A tryptophan stood at the centre of the site, on a target strand with proline-bearing loops at either end. The target was a plastocyanin-like domain-containing protein from a Chloroflexota bacterium, and the binder was a nanobody of 126 residues.

Target sequence: MSLHDSDPVFPAWIDVGTGATVRWTNYGSAPQILRSGTPERPRPFFTAWIPPDASFSYTFTRTGTFEFFLQAHPEVQGKVTIR

Starting nanobody: QVQLQESGGGLVQAGGSLRLSCAASERTISDYAMGWFRQGPGKEREFAAAISASDDSTYYADSVKGRFTISRDNDKNTVYLQMNSLKPDDTAVYYCAAHREVVIDDDDDDDPFYYWGQGTQVTVSS

All structures and changes in binding were computed, and none was checked by experiment. Residues were numbered sequentially along each chain, not by an antibody scheme.

In the starting model that tryptophan, W49, was surrounded by the binder's A33 from CDR1, S52 and Y59 from CDR2, and H99 and E101 from CDR3. CDR3 also ran alongside the target, forming backbone hydrogen bonds with its W49, T47, F45 and P44. Each mutant was made from the best design so far, the incumbent, and judged against it.

## E101A/F113P

In CDR3, E101 lay against the target's W49 and paired with its backbone, while F113 rested on the target's T47. Once E101A/F113P was introduced, the predicted interaction weakened. No reliable pose emerged. Both substitutions removed packing surface, and proline may also have distorted the loop, but their effects could not be separated.

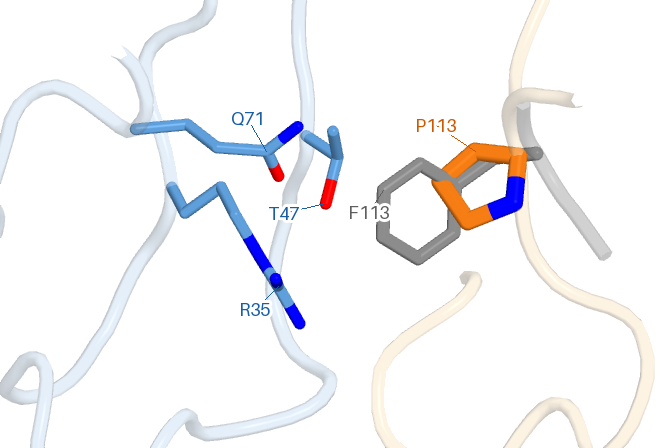
F113P laid onto the earlier design's pose, with the old side chain in gray, the new one in orange, and target residues R35, T47 and Q71 in blue. In every panel, a dashed line is a polar contact in that particular model; the text follows the consensus of the predictions, so the two can differ.

## D105S/F113I

This mutant altered D105 of CDR3, whose backbone bonded to the target's P44 and F45, along with F113, the partner of the target's T47. In mutant D105S/F113I, computed binding was diminished. The binder could not be placed with confidence. Losing the carboxylate, the aromatic ring or both might have been responsible.

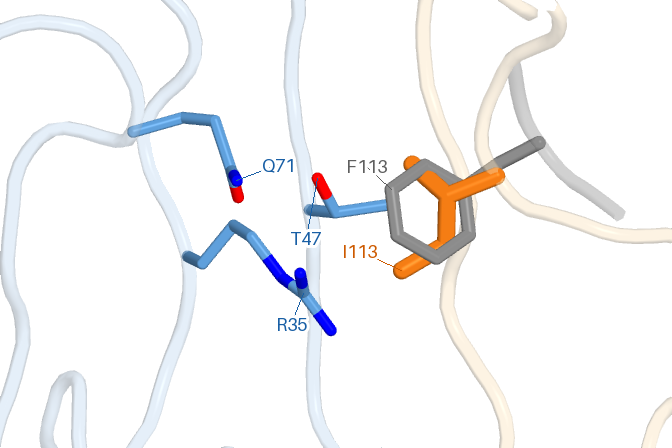
F113I with target residues R35, T47 and Q71.

## D105K

Here a single substitution reversed the charge of the residue paired with the target's P44 and F45. D105K weakened predicted binding, and the model gave no dependable contacts. Lysine can make the same backbone bonds as aspartate, so the side chain itself seemed to matter, perhaps through its charge or its influence on the shape of the loop.

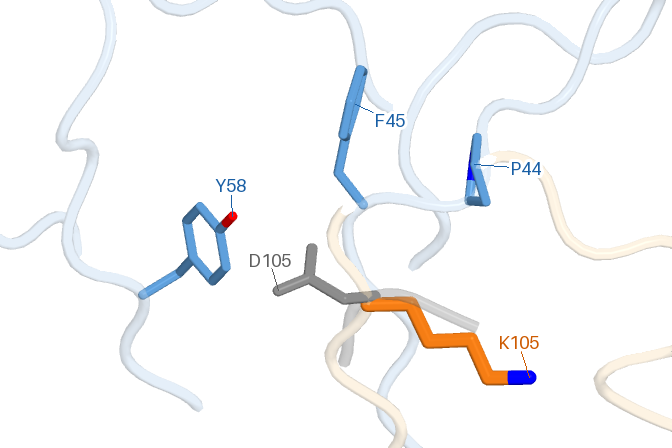
D105K with target residues P44, F45 and Y58.

## V103T/I104V

In the middle of CDR3, V103 paired with the backbone of the target's T47, and I104 leaned on the target's Y58. The V103T/I104V mutant seemed, by computation, to bind less strongly than the incumbent. Its pose was uncertain. Threonine put a hydroxyl in place of a methyl group and valine shortened the neighbouring side chain, so either could have cost nonpolar contact on an aromatic stretch of the target.

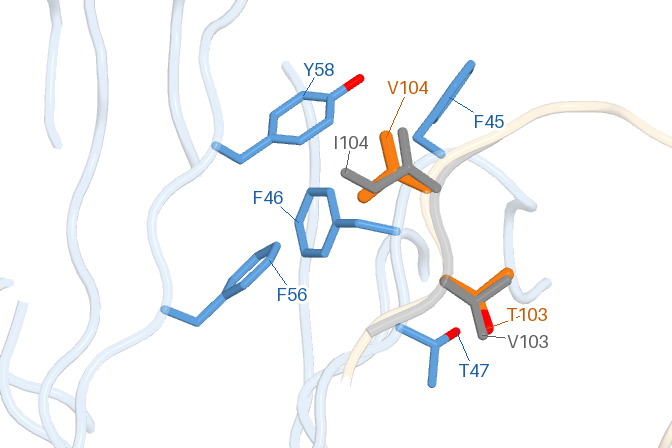
V103T/I104V with target residues F45, F46, T47, F56 and Y58.

## H99L

H99, near the start of CDR3, touched the target's I33 and W49. Benchmarked against the incumbent, H99L ranked lower for predicted binding. There was no trustworthy structure to inspect, but a flat ring plausibly suited the tryptophan better than a branched aliphatic side chain did.

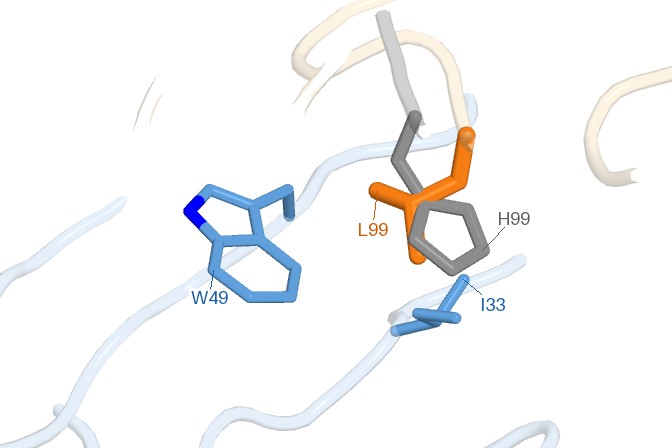
H99L with target residues I33 and W49.

## A33L

The small A33 of CDR1 sat directly against the target's W49. Once A33L was made, the binder was expected to grip more loosely than the incumbent. The complex did not settle into a credible arrangement. Alanine may already have filled the space beside the indole ring, leaving no room for leucine.

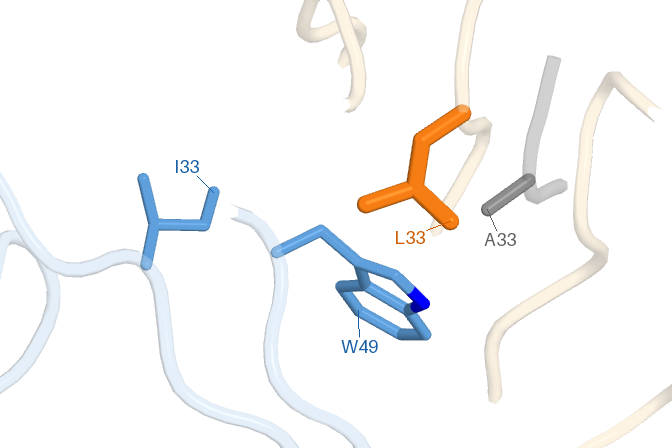
A33L with target residues I33 and W49.

## D107I

D107, in the acidic run of CDR3, only grazed the target's P44. With D107I introduced, the modelled interaction persisted essentially unaltered, and the starting design remained the incumbent.

The isoleucine reached the target's P44, F46 and T47, and the binder's V103 also settled against T47. However, the binder's D105 lost its backbone bond to P44. The added packing and the lost bond may have roughly cancelled.

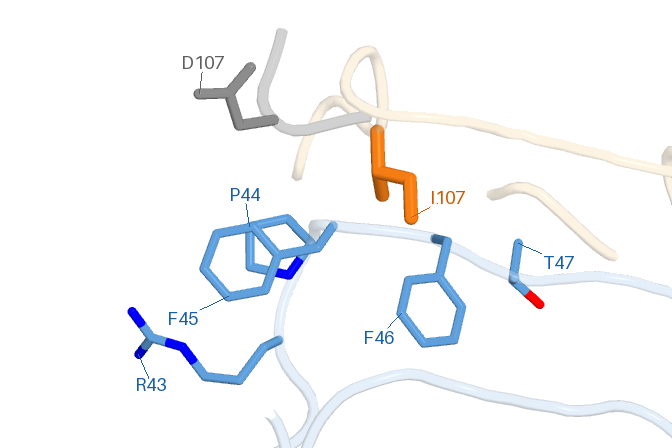
D107I with target residues R43, P44, F45, F46 and T47.

## S52L/Y59L

In CDR2, S52 contacted the target's W49, while Y59 spread over W49, P51 and P52. Mutant S52L/Y59L showed diminished binding in the prediction. No convincing pose was found. Either the added bulk at position 52 or the missing ring at position 59 might have been the cause, and this mutant alone could not say which.

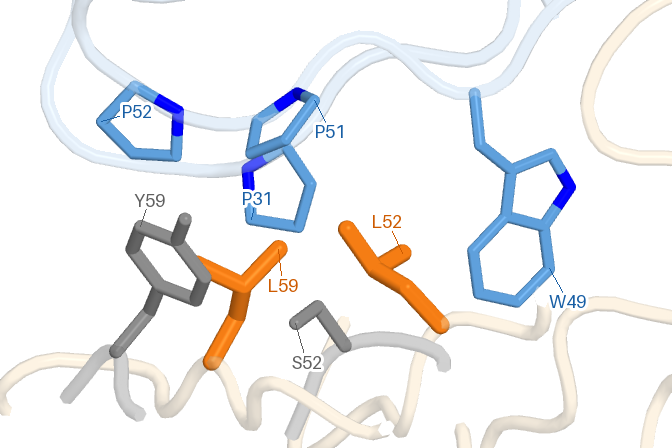
S52L/Y59L with target residues P31, W49, P51 and P52.

## D106I

D106 of CDR3 held the target's P44 through a backbone hydrogen bond. D106I left predicted binding about unchanged and was not kept.

The isoleucine preserved that bond and added contact with the target's P44 and T47. Elsewhere in the binder, V103 gained packing against T47 and D105 gave up its bond to P44. This looked like the same even trade seen with D107I.

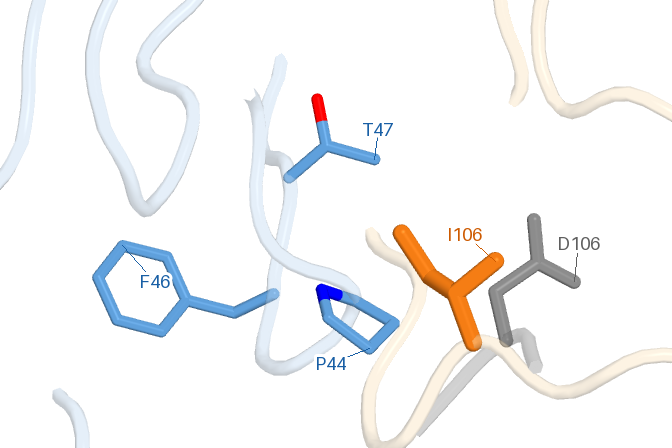
D106I with target residues P44, F46 and T47.

## D106E

The same backbone partner of the target's P44 was next lengthened by a methylene group, with its charge retained. It seemed from the model that D106E bound about as strongly as the incumbent, which stayed in place. Glutamate maintained the hydrogen bond and also rested against P44. Since acidic and hydrophobic replacements were both tolerated, position 106 probably contributed mainly through its backbone.

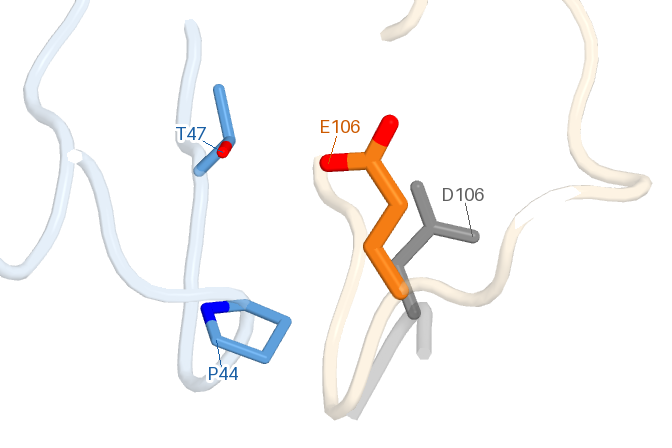
D106E with target residues P44 and T47.

## H99L/V103T

This pair replaced H99, beside the target's I33 and W49, and V103, the backbone partner of its T47. Set against the incumbent, H99L/V103T ranked lower for computed binding. Its contacts could not be assigned reliably. H99L had already been unfavourable alone, so the result said little about V103T.

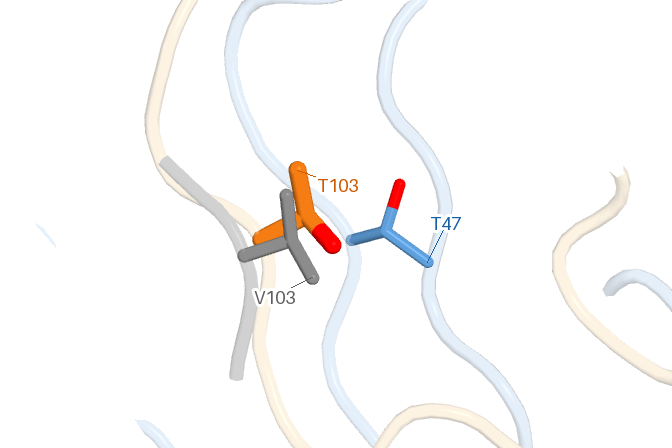
V103T with target residue T47.

## H99Y

The histidine against the target's I33 and W49 was now exchanged for tyrosine. Once H99Y was made, the binder was predicted to grip more tightly than the incumbent, and the substitution was carried forward.

Y99 touched the same target residues, so new partners did not explain the gain. Taken with H99L, the result suggested that this position preferred an aromatic ring, and that the larger ring of tyrosine covered the nonpolar surface more fully.

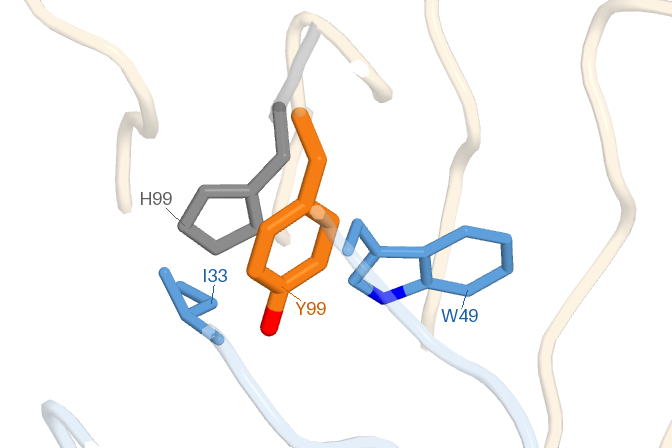
H99Y with target residues I33 and W49.

## A50N/D105A

In the new incumbent, A50 of CDR2 lay against the target's W49, and D105 still bonded to the backbone of its P44 and F45. Once A50N/D105A was introduced, the predicted interaction weakened sharply.

The binder's placement was left in doubt. Asparagine may have forced a larger, polar group against the tryptophan, while alanine removed whatever the aspartate side chain supplied. The loss could not be divided between them.

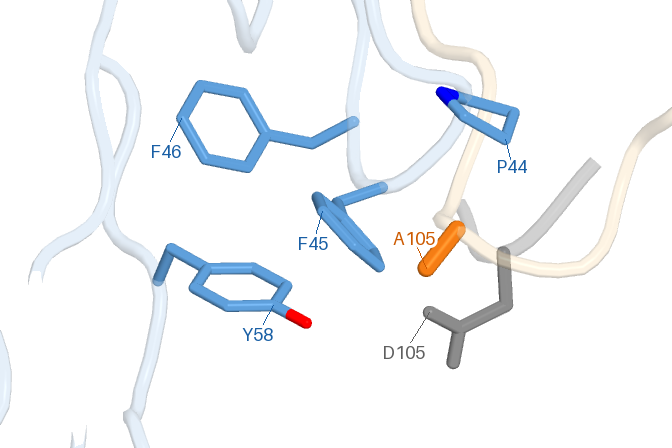
D105A with target residues P44, F45, F46 and Y58.

## S52L

With Y99 present, S52 of CDR2 made only glancing contact with the target's W49. In mutant S52L, predicted binding was greatly enhanced, and S52L/H99Y became the incumbent.

Leucine settled on the target's P51, and the surrounding interface shifted. The binder's A50 also reached P51, while its framework residues F37 and F47 picked up the target's P31 and P52, respectively. In exchange, F47 left the target's A30, Y99 left its I33, and E101 no longer lay against its W49.

Proline rings offer nonpolar surface that suits leucine better than serine, and the gain probably came from seating the binder more snugly across them. The result also cast suspicion on Y59L in the earlier S52L/Y59L mutant, although that design had lacked Y99.

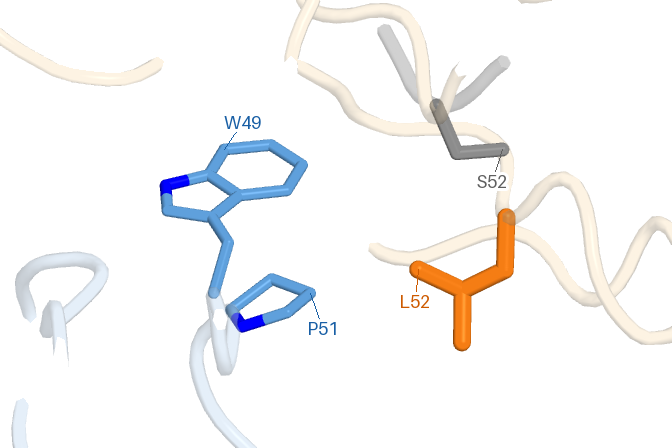
S52L with target residues W49 and P51.

## D31R/Y59H

D31 of CDR1 had no consistent contact with the target, whereas Y59 of CDR2 now lay over the target's P51, D53 and A54. D31R/Y59H strengthened predicted binding, and both substitutions joined the incumbent.

H59 stayed on P51 and A54, released D53, and formed a hydrogen bond to the backbone of the target's P52. The binder's F37 and L52 both gained contact with the target's W49. A ring that could pack and also donate a hydrogen bond offered a plausible explanation. R31 found no steady partner, but a charge reversal can act at a distance, so neither substitution could be credited alone.

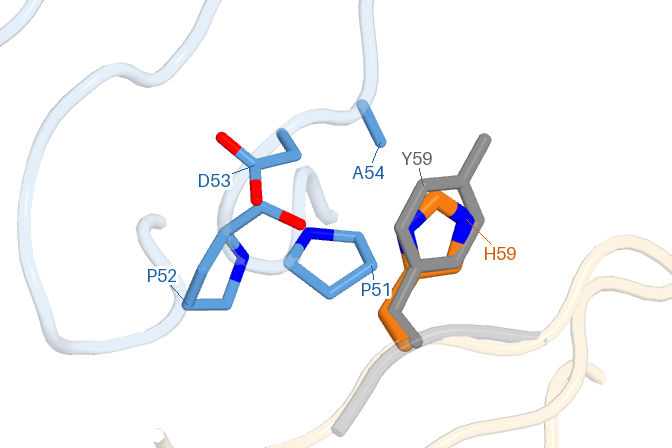
Y59H with target residues P51, P52, D53 and A54.

## D105T

D105 was still joined to the backbone of the target's P44 and F45 when threonine replaced it. The D105T mutant appeared, in the computation, to bind less strongly than the incumbent.

T105 touched P44 but made neither backbone bond, and the neighbouring I104 lost contact with the target's F46. Every mutant that removed this aspartate had fared worse, which suggested that its side chain helped hold CDR3 in the shape needed for backbone pairing.

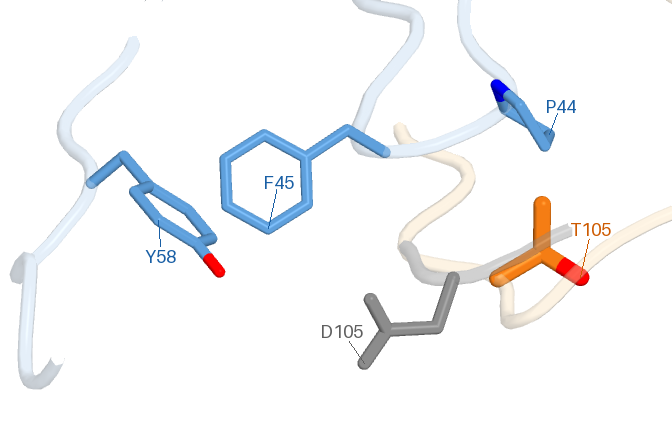
D105T with target residues P44, F45 and Y58.

## L52F

L52 of CDR2 bridged the target's W49 and P51. Compared with the incumbent, L52F ranked lower for predicted binding.

Phenylalanine reached the same partners, but the binder's A50 lost contact with P51 while its F47 gained it. These contacts did not clearly explain the decline. One reading was that serine was too small and polar, phenylalanine too bulky and rigid, and leucine a closer fit to the gap.

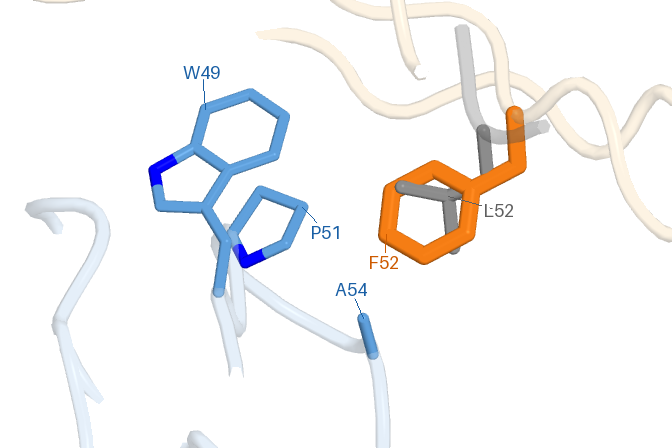
L52F with target residues W49, P51 and A54.

## I104V

I104 of CDR3 nestled against the target's F46 and Y58. Once I104V was made, the binder was expected to grip about as tightly as the incumbent, so isoleucine was retained.

Valine kept Y58 but no longer reached F46, implying that the latter contact added little. This tolerance pointed to V103T as the likelier liability in V103T/I104V, though the background had changed and V103T was never tried alone.

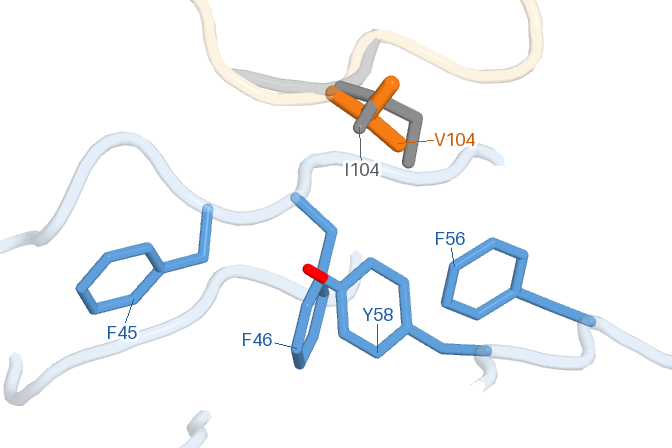
I104V with target residues F45, F46, F56 and Y58.

## The final design and what the predictions favoured

The best design overall was D31R/S52L/Y59H/H99Y. It ranked far above the starting nanobody for predicted binding, and its interface was modelled with moderate confidence.

Final sequence: QVQLQESGGGLVQAGGSLRLSCAASERTISRYAMGWFRQGPGKEREFAAAILASDDSTHYADSVKGRFTISRDNDKNTVYLQMNSLKPDDTAVYYCAAYREVVIDDDDDDDPFYYWGQGTQVTVSS

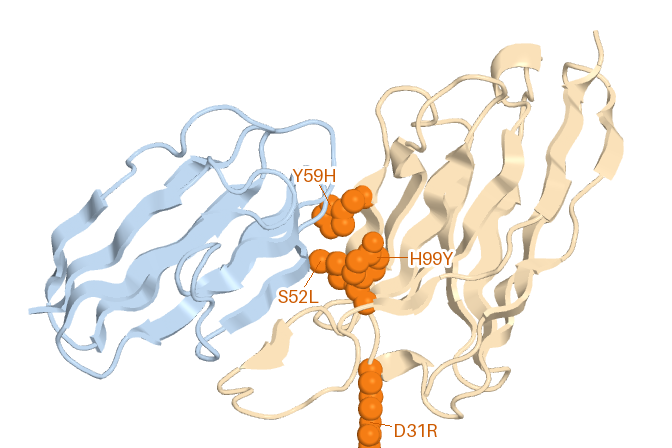
The whole final complex, with the target in pale blue, the binder in pale orange, and side chains that differ from the start as orange spheres.

The predictions favoured a closely fitted, largely nonpolar cradle around the target's W49 and nearby prolines. On the binder, that meant an aromatic ring at 99, with tyrosine the best tried, a medium-sized aliphatic leucine at 52, and a small residue at 33 and probably at 50. Framework residues F37 and F47 completed the cradle but were never varied. Histidine at 59, bonded to the target's backbone, was favoured in company with R31.

The other part of the interface was the backbone pairing of binder residues 101, 103, 105 and 106 with the target between P44 and W49. There the predictions favoured keeping aspartate at 105, accepted isoleucine or valine at 104, and were indifferent to the substitutions tried at 106 and 107. They argued against leucine at 33 or 99, phenylalanine at 52, and disturbing D105. Less firmly, because the evidence came only from combined substitutions, they discouraged polar side chains at 50 and 103, trimming E101, and removing the rings at 59 and 113.